The target is a DUF493 domain-containing protein from Gammaproteobacteria, or possibly one domain of it. Its binding site spreads across strands, helices and loops, mixing hydrophobic and charged side chains.

Here is the target: MHLNEELWEFPCEFPLKVMGPSEAPLQTIFGAIINKYLPEFDPSTLGIKKSRTGKHQSVTATLWVTDKKQVLGLYEDLAAHQENSSDISLVL

And our starting antibody Fv: VH: EVQLVESGGGLVQPGGSLRLSCAASGFSLDLLNMHWVRQAPGKGLEWVAYIIVVVQLKYYADSVKGRFTISADTSKNTAYLQMNSLRAEDTAVYYCARWPGLYLPNLKQFTYWGQGTLVTVSS VL: DIQMTQSPSSLSASVGDRVTITCRASQSIDDDFAWYQQKPGKAPKLLIYSATRRPSGVPSRFSGSRSGTDFTLTISSLQPEDFATYYCQQLNYDLLFTFGQGTKVEIK

Predicted starting complex, target first:
């Protein structure tokens, strides 16, 4: 399966959001996945927000991607993590 | 022009099954995101399911988990909703919808909608 | 229970009136708040995204605003073609893509 390359103009800004339980180490997980494809990315720049009750968190990255393999790799690694744990409840 | 066209709706008995289709057309589509949203007669909108097609990540509303399956076939540019164990409360117009993808990567709002297909679950 | 509370459920107004519809979001995620218009027999149409932004082609009489967890859609001068039902929508941590119950606007 391919992303539709006619819609992709690389390099581009790629916003990506991951949600899960507040106790999950999402910043660490997401940061490590991002650094696999974007080694210069600084995980401390991740936008972390908590739900009003404190039970949930969202972690947002605004990434600068240079080719579709980075985007595919990010999605593949996030999907694999979600398949193997309860750390991730939604990828956007 | 991007168009989304739903089909496969109809009358079905409780406990029955239906498969809905959402055919995309116009130009090359980004099938990274596809949603189903339903609307019971005279009622509001209810989100049903979401798929990130490239990695087959699937998410469901609690009301349909375990009964409905979202899927996509990129060779046919078509998304599907398999609905099993149907109940009277599943009666609704079912819309497929998506957001722009890479045209506006920060806009994750339902900007493209189909016309809807009616599912009626009744004895 | 984490819900969007939309008010009013319905209203009647005259052409030229200023109309205000409000949603209260109990668990809003950022500015991912939207308003949709739905005319009878048609699919919904996006009116406002990111709480305050208007897509190209949406008339300037439609505006969105936010005050805390209260989100407001305003129609500054109601037109006959604005007869519709309006829905707010947010990304919710528990329910994911959550819509308000709708506001039916009837033209007198």
């Amino acid at each position: 399966m391919h992303l539709n390359e006619e819609l992709w103009e690389f390099p581009c800004e790629f916003p990506l959001k991951v949600m899960g339980p507040s106790e999950a180490p999402l910043q660490t997980i997401f940061g490590a996945i991002i650094n696999k494809y974007l080694p210069e990315f600084d995980p401390s720049t991740l936008g972390i927000k908590k739900s009003r009750t404190g039970k949930h968190q969202s972690v947002t990255a605004t990434l600068w991607v240079t080719d579709k393999k980075q985007v595919l790799g990010l999605y593949e690694d996030l999907a694999a993590h979600q398949e193997n744990s309860s750390d991730i409840s939604l990828v956007l | 022009e991007v168009q989304l066209v739903e089909s496969g709706g109809g009358l079905v008995q409780p406990g029955g099954s239906l498969r809905l289709s959402c055919a995309a057309s116009g130009f090359s589509l980004d099938l990274l995101n596809m949603h189903w949203v339903r609307q019971a007669p005279g009622k509001g909108l209810e989100w049903v399911a979401y798929i990130i097609v490239v990695v087959q990540l699937k998410y469901y509303a609690d009301s349909v988990k375990g009964r409905f399956t979202i899927s996509a076939d990129t060779s046919k540019n078509t998304a599907y909703l398999q609905m099993n164990s149907l109940r009277a409360e599943d009666t609704a117009v079912y819309y497929c919808a998506r957001w722009p993808g890479l045209y506006l990567p920060n806009l994750k709002q339902f900007t493209y909608w189909g016309q809807g297909t009616l599912v009626t679950v009744s004895s | 229970d984490i819900q969007m509370t939309q008010s009013p459920s319905s209203l009647s107004a005259s052409v030229g009136d200023r109309v205000t519809i409000t949603c209260r979001a109990s668990q809003s995620i950022d500015d991912d708040f939207a308003w949709y218009q739905q005319k009878p027999g048609k699919a919904p149409k996006l009116l406002i995204y990111s709480a305050t932004r208007r897509p190209s082609g949406v008339p300037s009489r439609f505006s969105g605003s936010r005050s805390g967890t209260d989100f407001t859609l305003t129609i500054s001068s109601l037109q006959p073609e604005d007869f519709a039902t309006y829905y707010c929508q947010q990304l919710n941590y528990d329910l994911l893509f959550t819509f308000g119950q709708g506001t039916k606007v009837e033209i007198k």

Every structure and binding effect we discuss is predicted, and nothing has been measured. Binder residues are marked VH or VL and numbered sequentially along each chain; unmarked residues are the target's. Each trial modifies the best design so far, which we call the template.

## Trial 1

We begin with asparagine in place of VH Tyr59, which packs against Gln82, Ser89 and Leu90 and hydrogen-bonds to Gln82 and the Val91 backbone. Following this replacement, predicted binding is far weaker. Asparagine keeps only Leu90, and the binder shifts. It is probably too short to reach the tyrosine's hydrogen-bond partners.

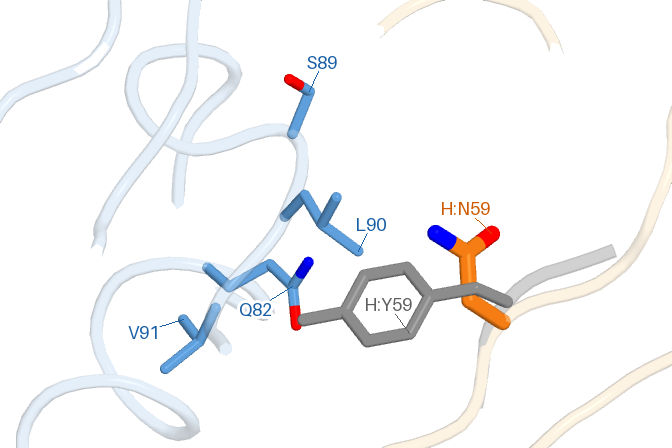
Asparagine in place of VH Tyr59 (old side chain gray, new orange), with target Gln82, Ser89, Leu90 and Val91 in blue. Throughout, dashed lines are the polar contacts of just the one model drawn; the text goes by what most predictions agree on, which may be fewer bonds.

## Trial 2

Now we put isoleucine in place of the same VH Tyr59. When this is modeled, the complex is greatly destabilized. Again only Leu90 remains in contact, and the shifted binder loses packing on Val91 and Leu92. Neither a small polar group nor a hydrophobic one substitutes, suggesting that this spot needs tyrosine's reach and hydroxyl.

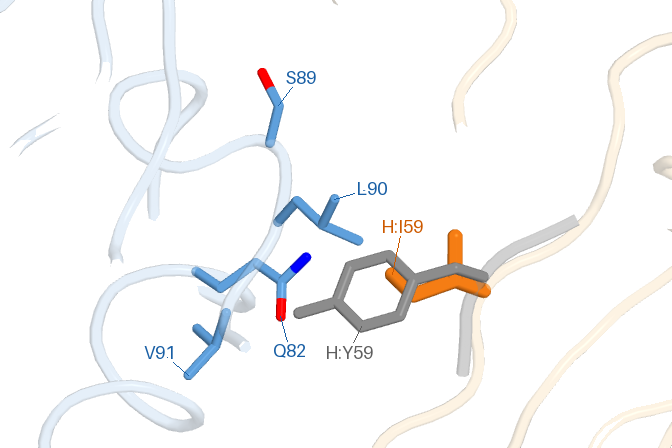
Isoleucine in place of VH Tyr59, beside Gln82, Ser89, Leu90 and Val91.

## Trial 3

In VH, we try phenylalanine in place of Tyr50, glutamate for Ile52, threonine for Leu57 and asparagine for Tyr103. The first packs on Leu90 and Leu92 and hydrogen-bonds to the Val91 backbone. The next two share Val91 and touch Tyr75 and Ala79 respectively; the last grazes Leu7.

Against the template, predicted binding is far weaker. Threonine gains a hydrogen bond to Gln82, but phenylalanine cannot make the backbone bond, and glutamate brings charge against hydrophobic Leu90 and Val91. Either could be costly.

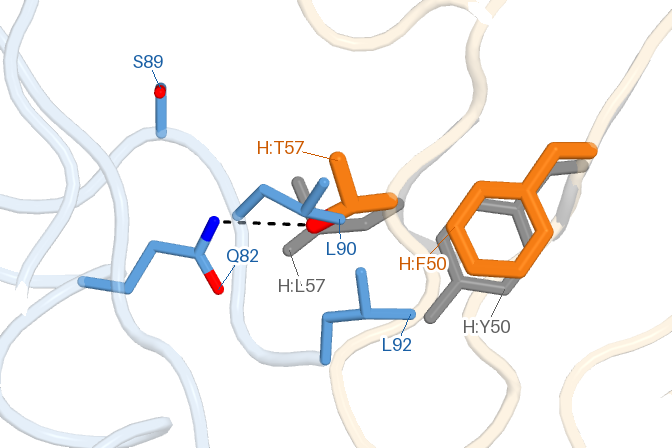
Phenylalanine for VH Tyr50 and threonine for VH Leu57 near Gln82, Leu90 and Leu92, with the old binder overlaid on the new pose.

## Trial 4

Next come aspartate in place of VH Tyr50, isoleucine for VH Leu57, glutamate for VL Asp30 and arginine for VL Tyr93. Beyond the VH contacts just described, the old aspartate pairs with Lys17 and Lys49, and the VL tyrosine covers Met19, Lys50, Ser51 and His56 through Ser58.

For this set, the model expects binding to fall sharply. No reliable arrangement emerges, so we can only suspect the exchange of two well-packed rings for charges.

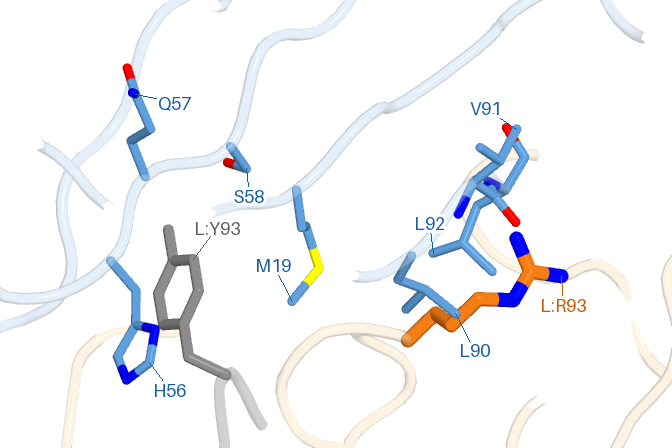
Arginine for VL Tyr93, overlaid on the earlier pose near Met19, His56, Gln57 and Ser58.

## Trial 5

Here we have threonine in place of VH Ser28, which just brushes Glu6. Following the replacement, predicted binding is about as strong as before. Threonine makes no lasting contact, so this peripheral position probably contributes little. We keep the serine.

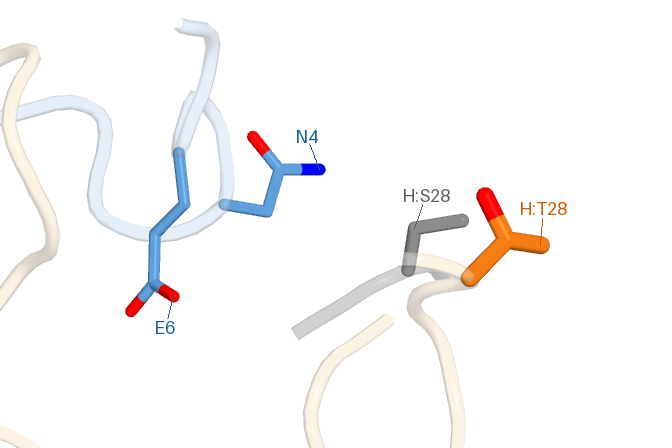
Threonine in place of VH Ser28, near Asn4 and Glu6.

## Trial 6

We try aspartate in place of VH Leu32, which has no consistent target contact. When this is modeled, the complex is stabilized, and the variant becomes our template. Aspartate makes no consistent contact either. The binder shifts, bringing VH Phe27 onto Leu7 while losing packing elsewhere, but the contacts do not explain the gain.

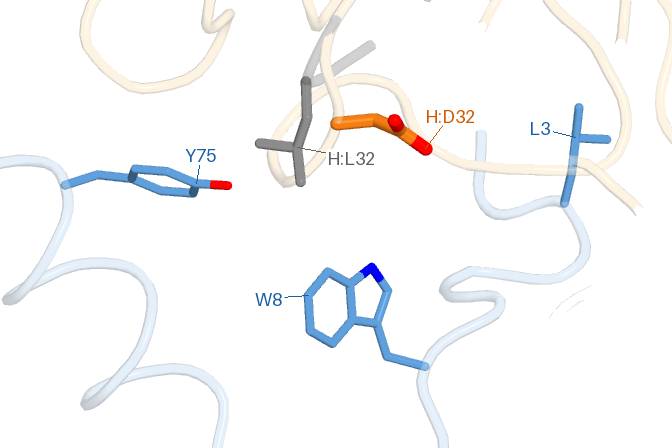
Aspartate in place of VH Leu32, with Leu3, Trp8 and Tyr75.

## Trial 7

We combine valine in place of VH Leu31, arginine for VH Tyr59, threonine for VL Ile29 and isoleucine for VL Phe97. The old residues touch, in order, Lys68 and Leu72; Gln82, Leu90 and Val91; Met19; and Leu92.

Compared with the template, modeled binding is far weaker, and the binder's placement is uncertain. Given the earlier trials, losing VH Tyr59 is a likely contributor.

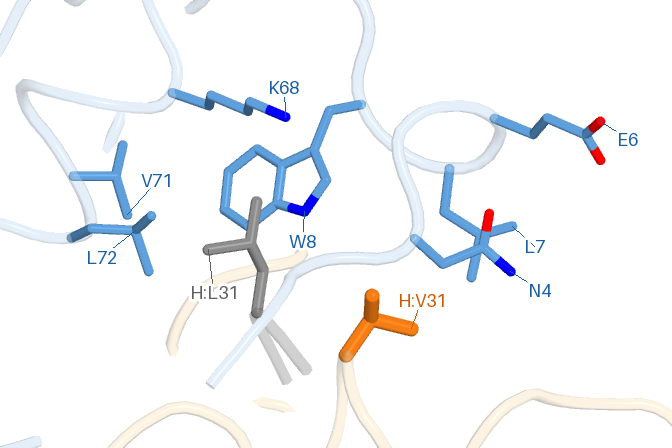
Valine in place of VH Leu31, with Trp8, Lys68, Val71 and Leu72.

## Trial 8

Now take phenylalanine in place of VH Val55, alanine for VH Leu102, valine for VL Ile29 and arginine for VL Asp94. The old valine lies against Tyr75, Glu76 and Ala79, and the leucine has no regular partner. The isoleucine touches Met19, and the aspartate hydrogen-bonds to His56.

For these replacements, the model expects a steep fall in binding and finds no dependable pose. Phenylalanine may crowd the helix, or arginine may suit His56 poorly.

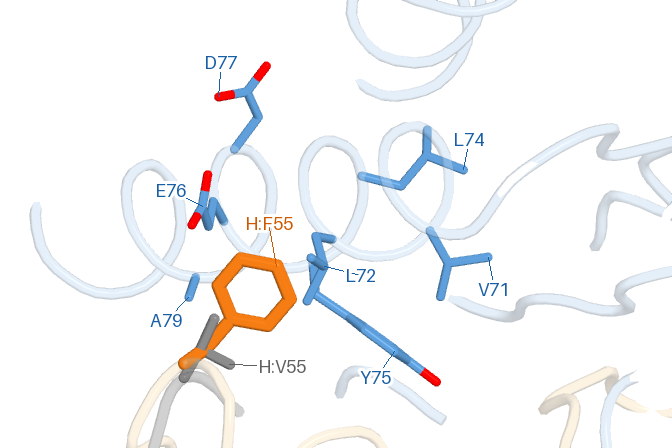
Phenylalanine for VH Val55, overlaid on the earlier pose near Tyr75, Glu76 and Ala79.

## Trial 9

In VH, we put leucine in place of Phe27, valine for Leu57, asparagine for Tyr59 and serine for Tyr103. These positions touch, respectively, Leu7; Ala79, Gln82 and Val91; Gln82, Leu90 and Val91; and Phe14, Leu16 and Leu92.

Following these changes, predicted binding is much weaker. Leucine moves to Glu6, serine moves to Trp8, and valine scarcely reaches the helix. Asparagine again loses both hydrogen bonds, and may account for much of the drop.

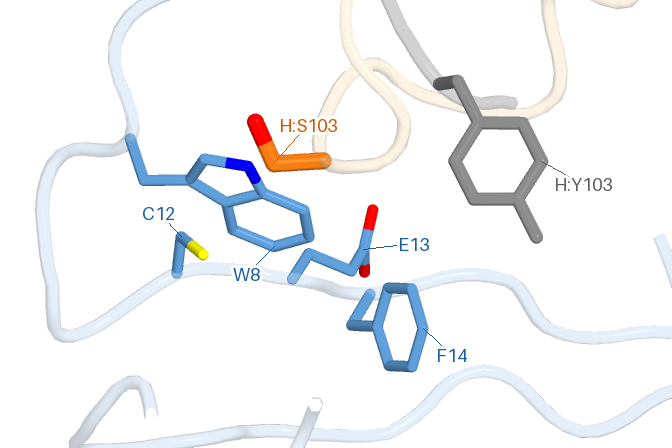
Serine for VH Tyr103 near Trp8 and Phe14, with the old binder overlaid on the new pose.

## Trial 10

We try phenylalanine in place of both VH Leu104 and VL Ile29, tyrosine for VH Gln109 and alanine for VL Pro55. The isoleucine touches Met19 and the glutamine Leu7; the others lack steady partners.

When this set is modeled, the complex is stabilized, so all four carry forward. VL Phe29 covers Met19, Lys49 through Ser51 and His56 through Ser58, while the other new residues touch little or nothing. That broad aromatic packing is a plausible cause, although the shifted binder also brings VH Leu102 onto Phe10, Phe14 and Val71.

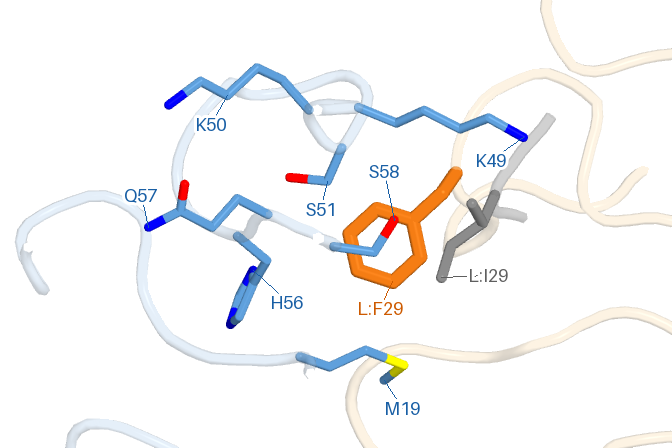
Phenylalanine in place of VL Ile29, with Met19, Lys49, Ser51, His56 and Ser58.

## Trial 11

Within VH, we put asparagine in place of Gly26, phenylalanine for Leu31, alanine for Tyr50 and isoleucine for Leu57. The glycine has no steady contact, the leucines touch Lys68 and the Ala79–Val91 pair respectively, and the tyrosine holds Leu90 through Leu92.

Against the template, predicted binding is far weaker. Asparagine finds Met1 and phenylalanine finds Trp8 and Leu72, but alanine loses the strand and isoleucine loses Val91. The peripheral gains probably cannot repay those central losses.

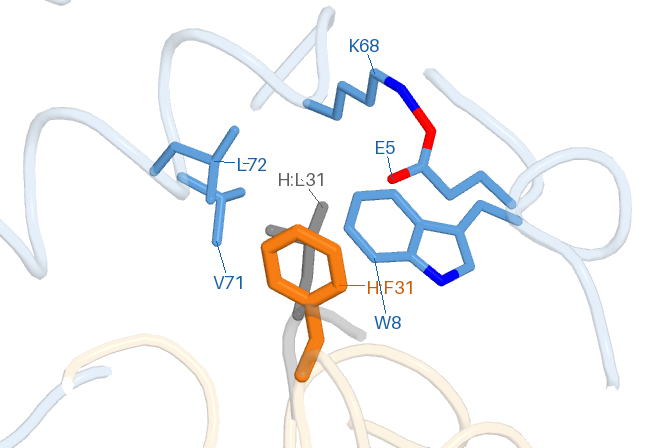
Phenylalanine in place of VH Leu31, with Trp8, Lys68 and Leu72.

## Trial 12

In the third VH binding loop, we try methionine in place of Trp99, phenylalanine for Tyr103, and proline for both Gly101 and Leu107. The tryptophan packs on Leu92, the tyrosine on Trp8; the glycine grazes Pro15, and the leucine has no lasting contact.

For this combination, the model expects binding to rise, and it becomes the template. VH Pro101 meets Trp8, VH Pro107 meets Pro15, and phenylalanine touches Glu5, while methionine only skims Leu92. The prolines may stiffen the loop in a useful shape, and a new salt bridge from VH Asp30 to Lys68 could also help.

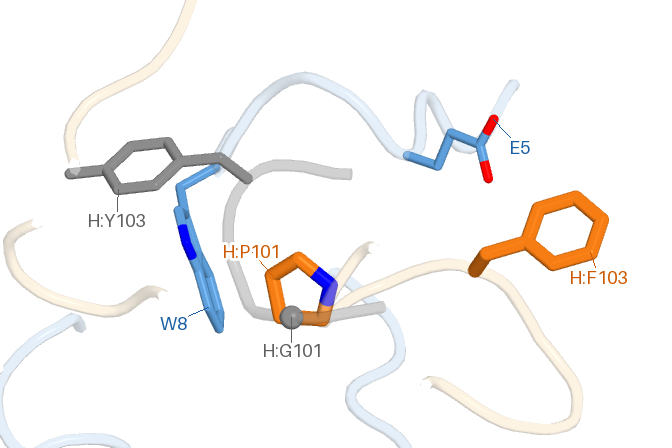
Phenylalanine for VH Tyr103 and proline for VH Gly101 near Glu5 and Trp8, with the old binder overlaid on the new pose.

## Trial 13

Next we have glycine in place of VH Ile52, arginine for VH Lys108, leucine for VL Phe29 and alanine for VL Leu96. In order, the old residues touch Tyr75 and Val91; Leu92 and the like-charged Lys17; the broad patch around Met19; and Leu90.

Following these replacements, modeled binding is far weaker. Glycine and alanine lose their contacts, leucine makes only a backbone hydrogen bond to Lys49, and arginine leaves positive charge beside Lys17. Lost hydrophobic packing is the likely reason.

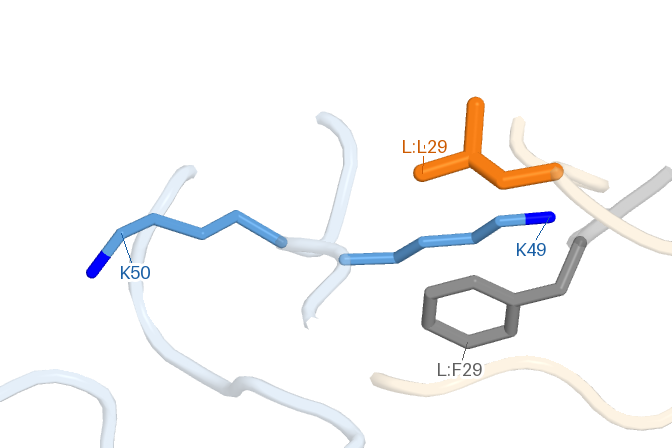
Leucine for VL Phe29 near Lys49 and Lys50, with the old binder overlaid on the new pose.

## Trial 14

We put serine in place of VH Asp32, tryptophan for VH Phe103, asparagine for VH Lys108 and threonine for VL Arg53. The phenylalanine touches Glu5 and the lysine touches Lys17 and Leu92; the others have no consistent partners.

When these are modeled, the complex is strongly destabilized. Tryptophan reaches Leu7 and Trp8, and asparagine removes the like charge but makes little contact. The binder shifts, pulling VH Leu31 off Lys68 and Val71, which may outweigh any gains.

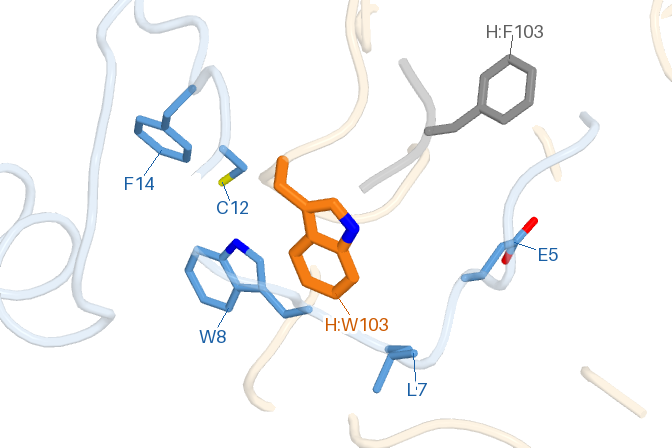
Tryptophan for VH Phe103 near Glu5, Leu7 and Trp8, with the old binder overlaid on the new pose.

## Trial 15

In VH, we try tyrosine in place of Leu31, isoleucine for Leu57, tryptophan for Leu102 and asparagine for Phe103. These touch, respectively, Trp8, Lys68 and Val71; Ala79, Gln82 and Val91; Trp8 and Phe14; and Glu5.

Compared with the template, predicted binding is weaker. Tyrosine packs on Lys68 and Leu72, isoleucine keeps only Ala79, tryptophan keeps only Trp8, and asparagine moves to Pro15. The salt bridge to Lys68 also disappears. The leucines may simply fit these surfaces better.

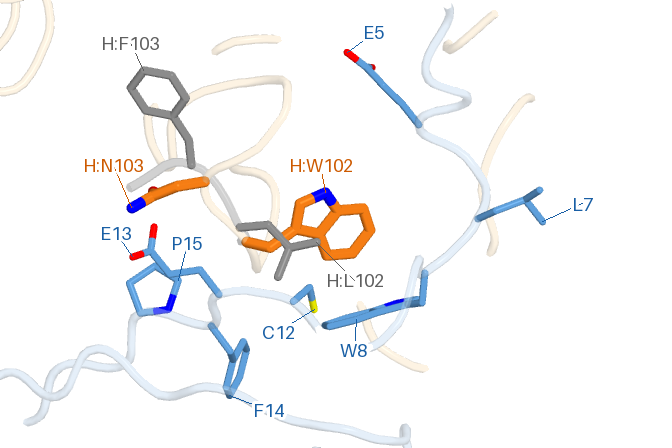
Tryptophan for VH Leu102 and asparagine for VH Phe103, with Glu5, Trp8, Phe14 and Pro15.

## What the target wants

Our best design comes from trial 12 and includes the replacements from trials 6 and 10. It is predicted to bind far better than the start, with a confidently modeled interface.

Its sequence is: VH: EVQLVESGGGLVQPGGSLRLSCAASGFSLDLDNMHWVRQAPGKGLEWVAYIIVVVQLKYYADSVKGRFTISADTSKNTAYLQMNSLRAEDTAVYYCARMPPLFFPNPKYFTYWGQGTLVTVSS VL: DIQMTQSPSSLSASVGDRVTITCRASQSFDDDFAWYQQKPGKAPKLLIYSATRRASGVPSRFSGSRSGTDFTLTISSLQPEDFATYYCQQLNYDLLFTFGQGTKVEIK

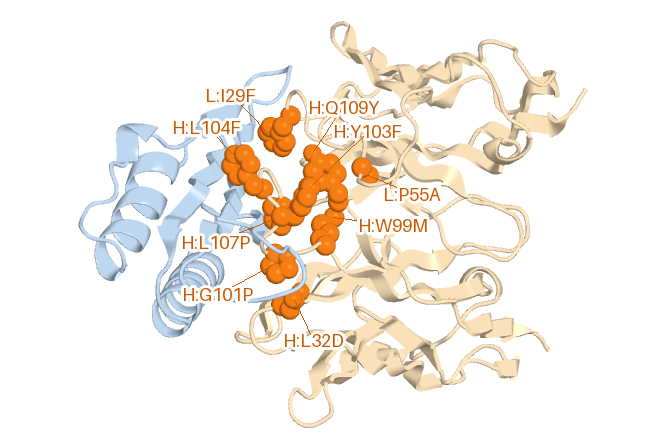
The final complex, with the target pale blue, the binder pale orange, and side chains that differ from the start as orange spheres.

The predictions favor tyrosines at VH 50 and 59, packing on the strand around Leu90 and hydrogen-bonding to the Val91 backbone. Around them, they favor aliphatic side chains at VH 52, 55 and 57 against the helix bearing Tyr75 and Ala79, and hydrophobic VL Leu96 and VL Phe97 over Leu90 and Leu92.

Further out, the favored design has an aromatic ring at VL 29 over Met19, leucines at VH 31 and 102 against Trp8, and prolines at VH 101 and 107. Aspartates at VH 30 and VL 32 pair with Lys68 and Lys17, and another at VH 32 appears to help indirectly.

The predictions argue most clearly against giving up VH Tyr59. More tentatively, since those replacements come in groups, they argue against shrinking the other packing residues or putting charges on the hydrophobic patch around Leu90, Val91 and Leu92.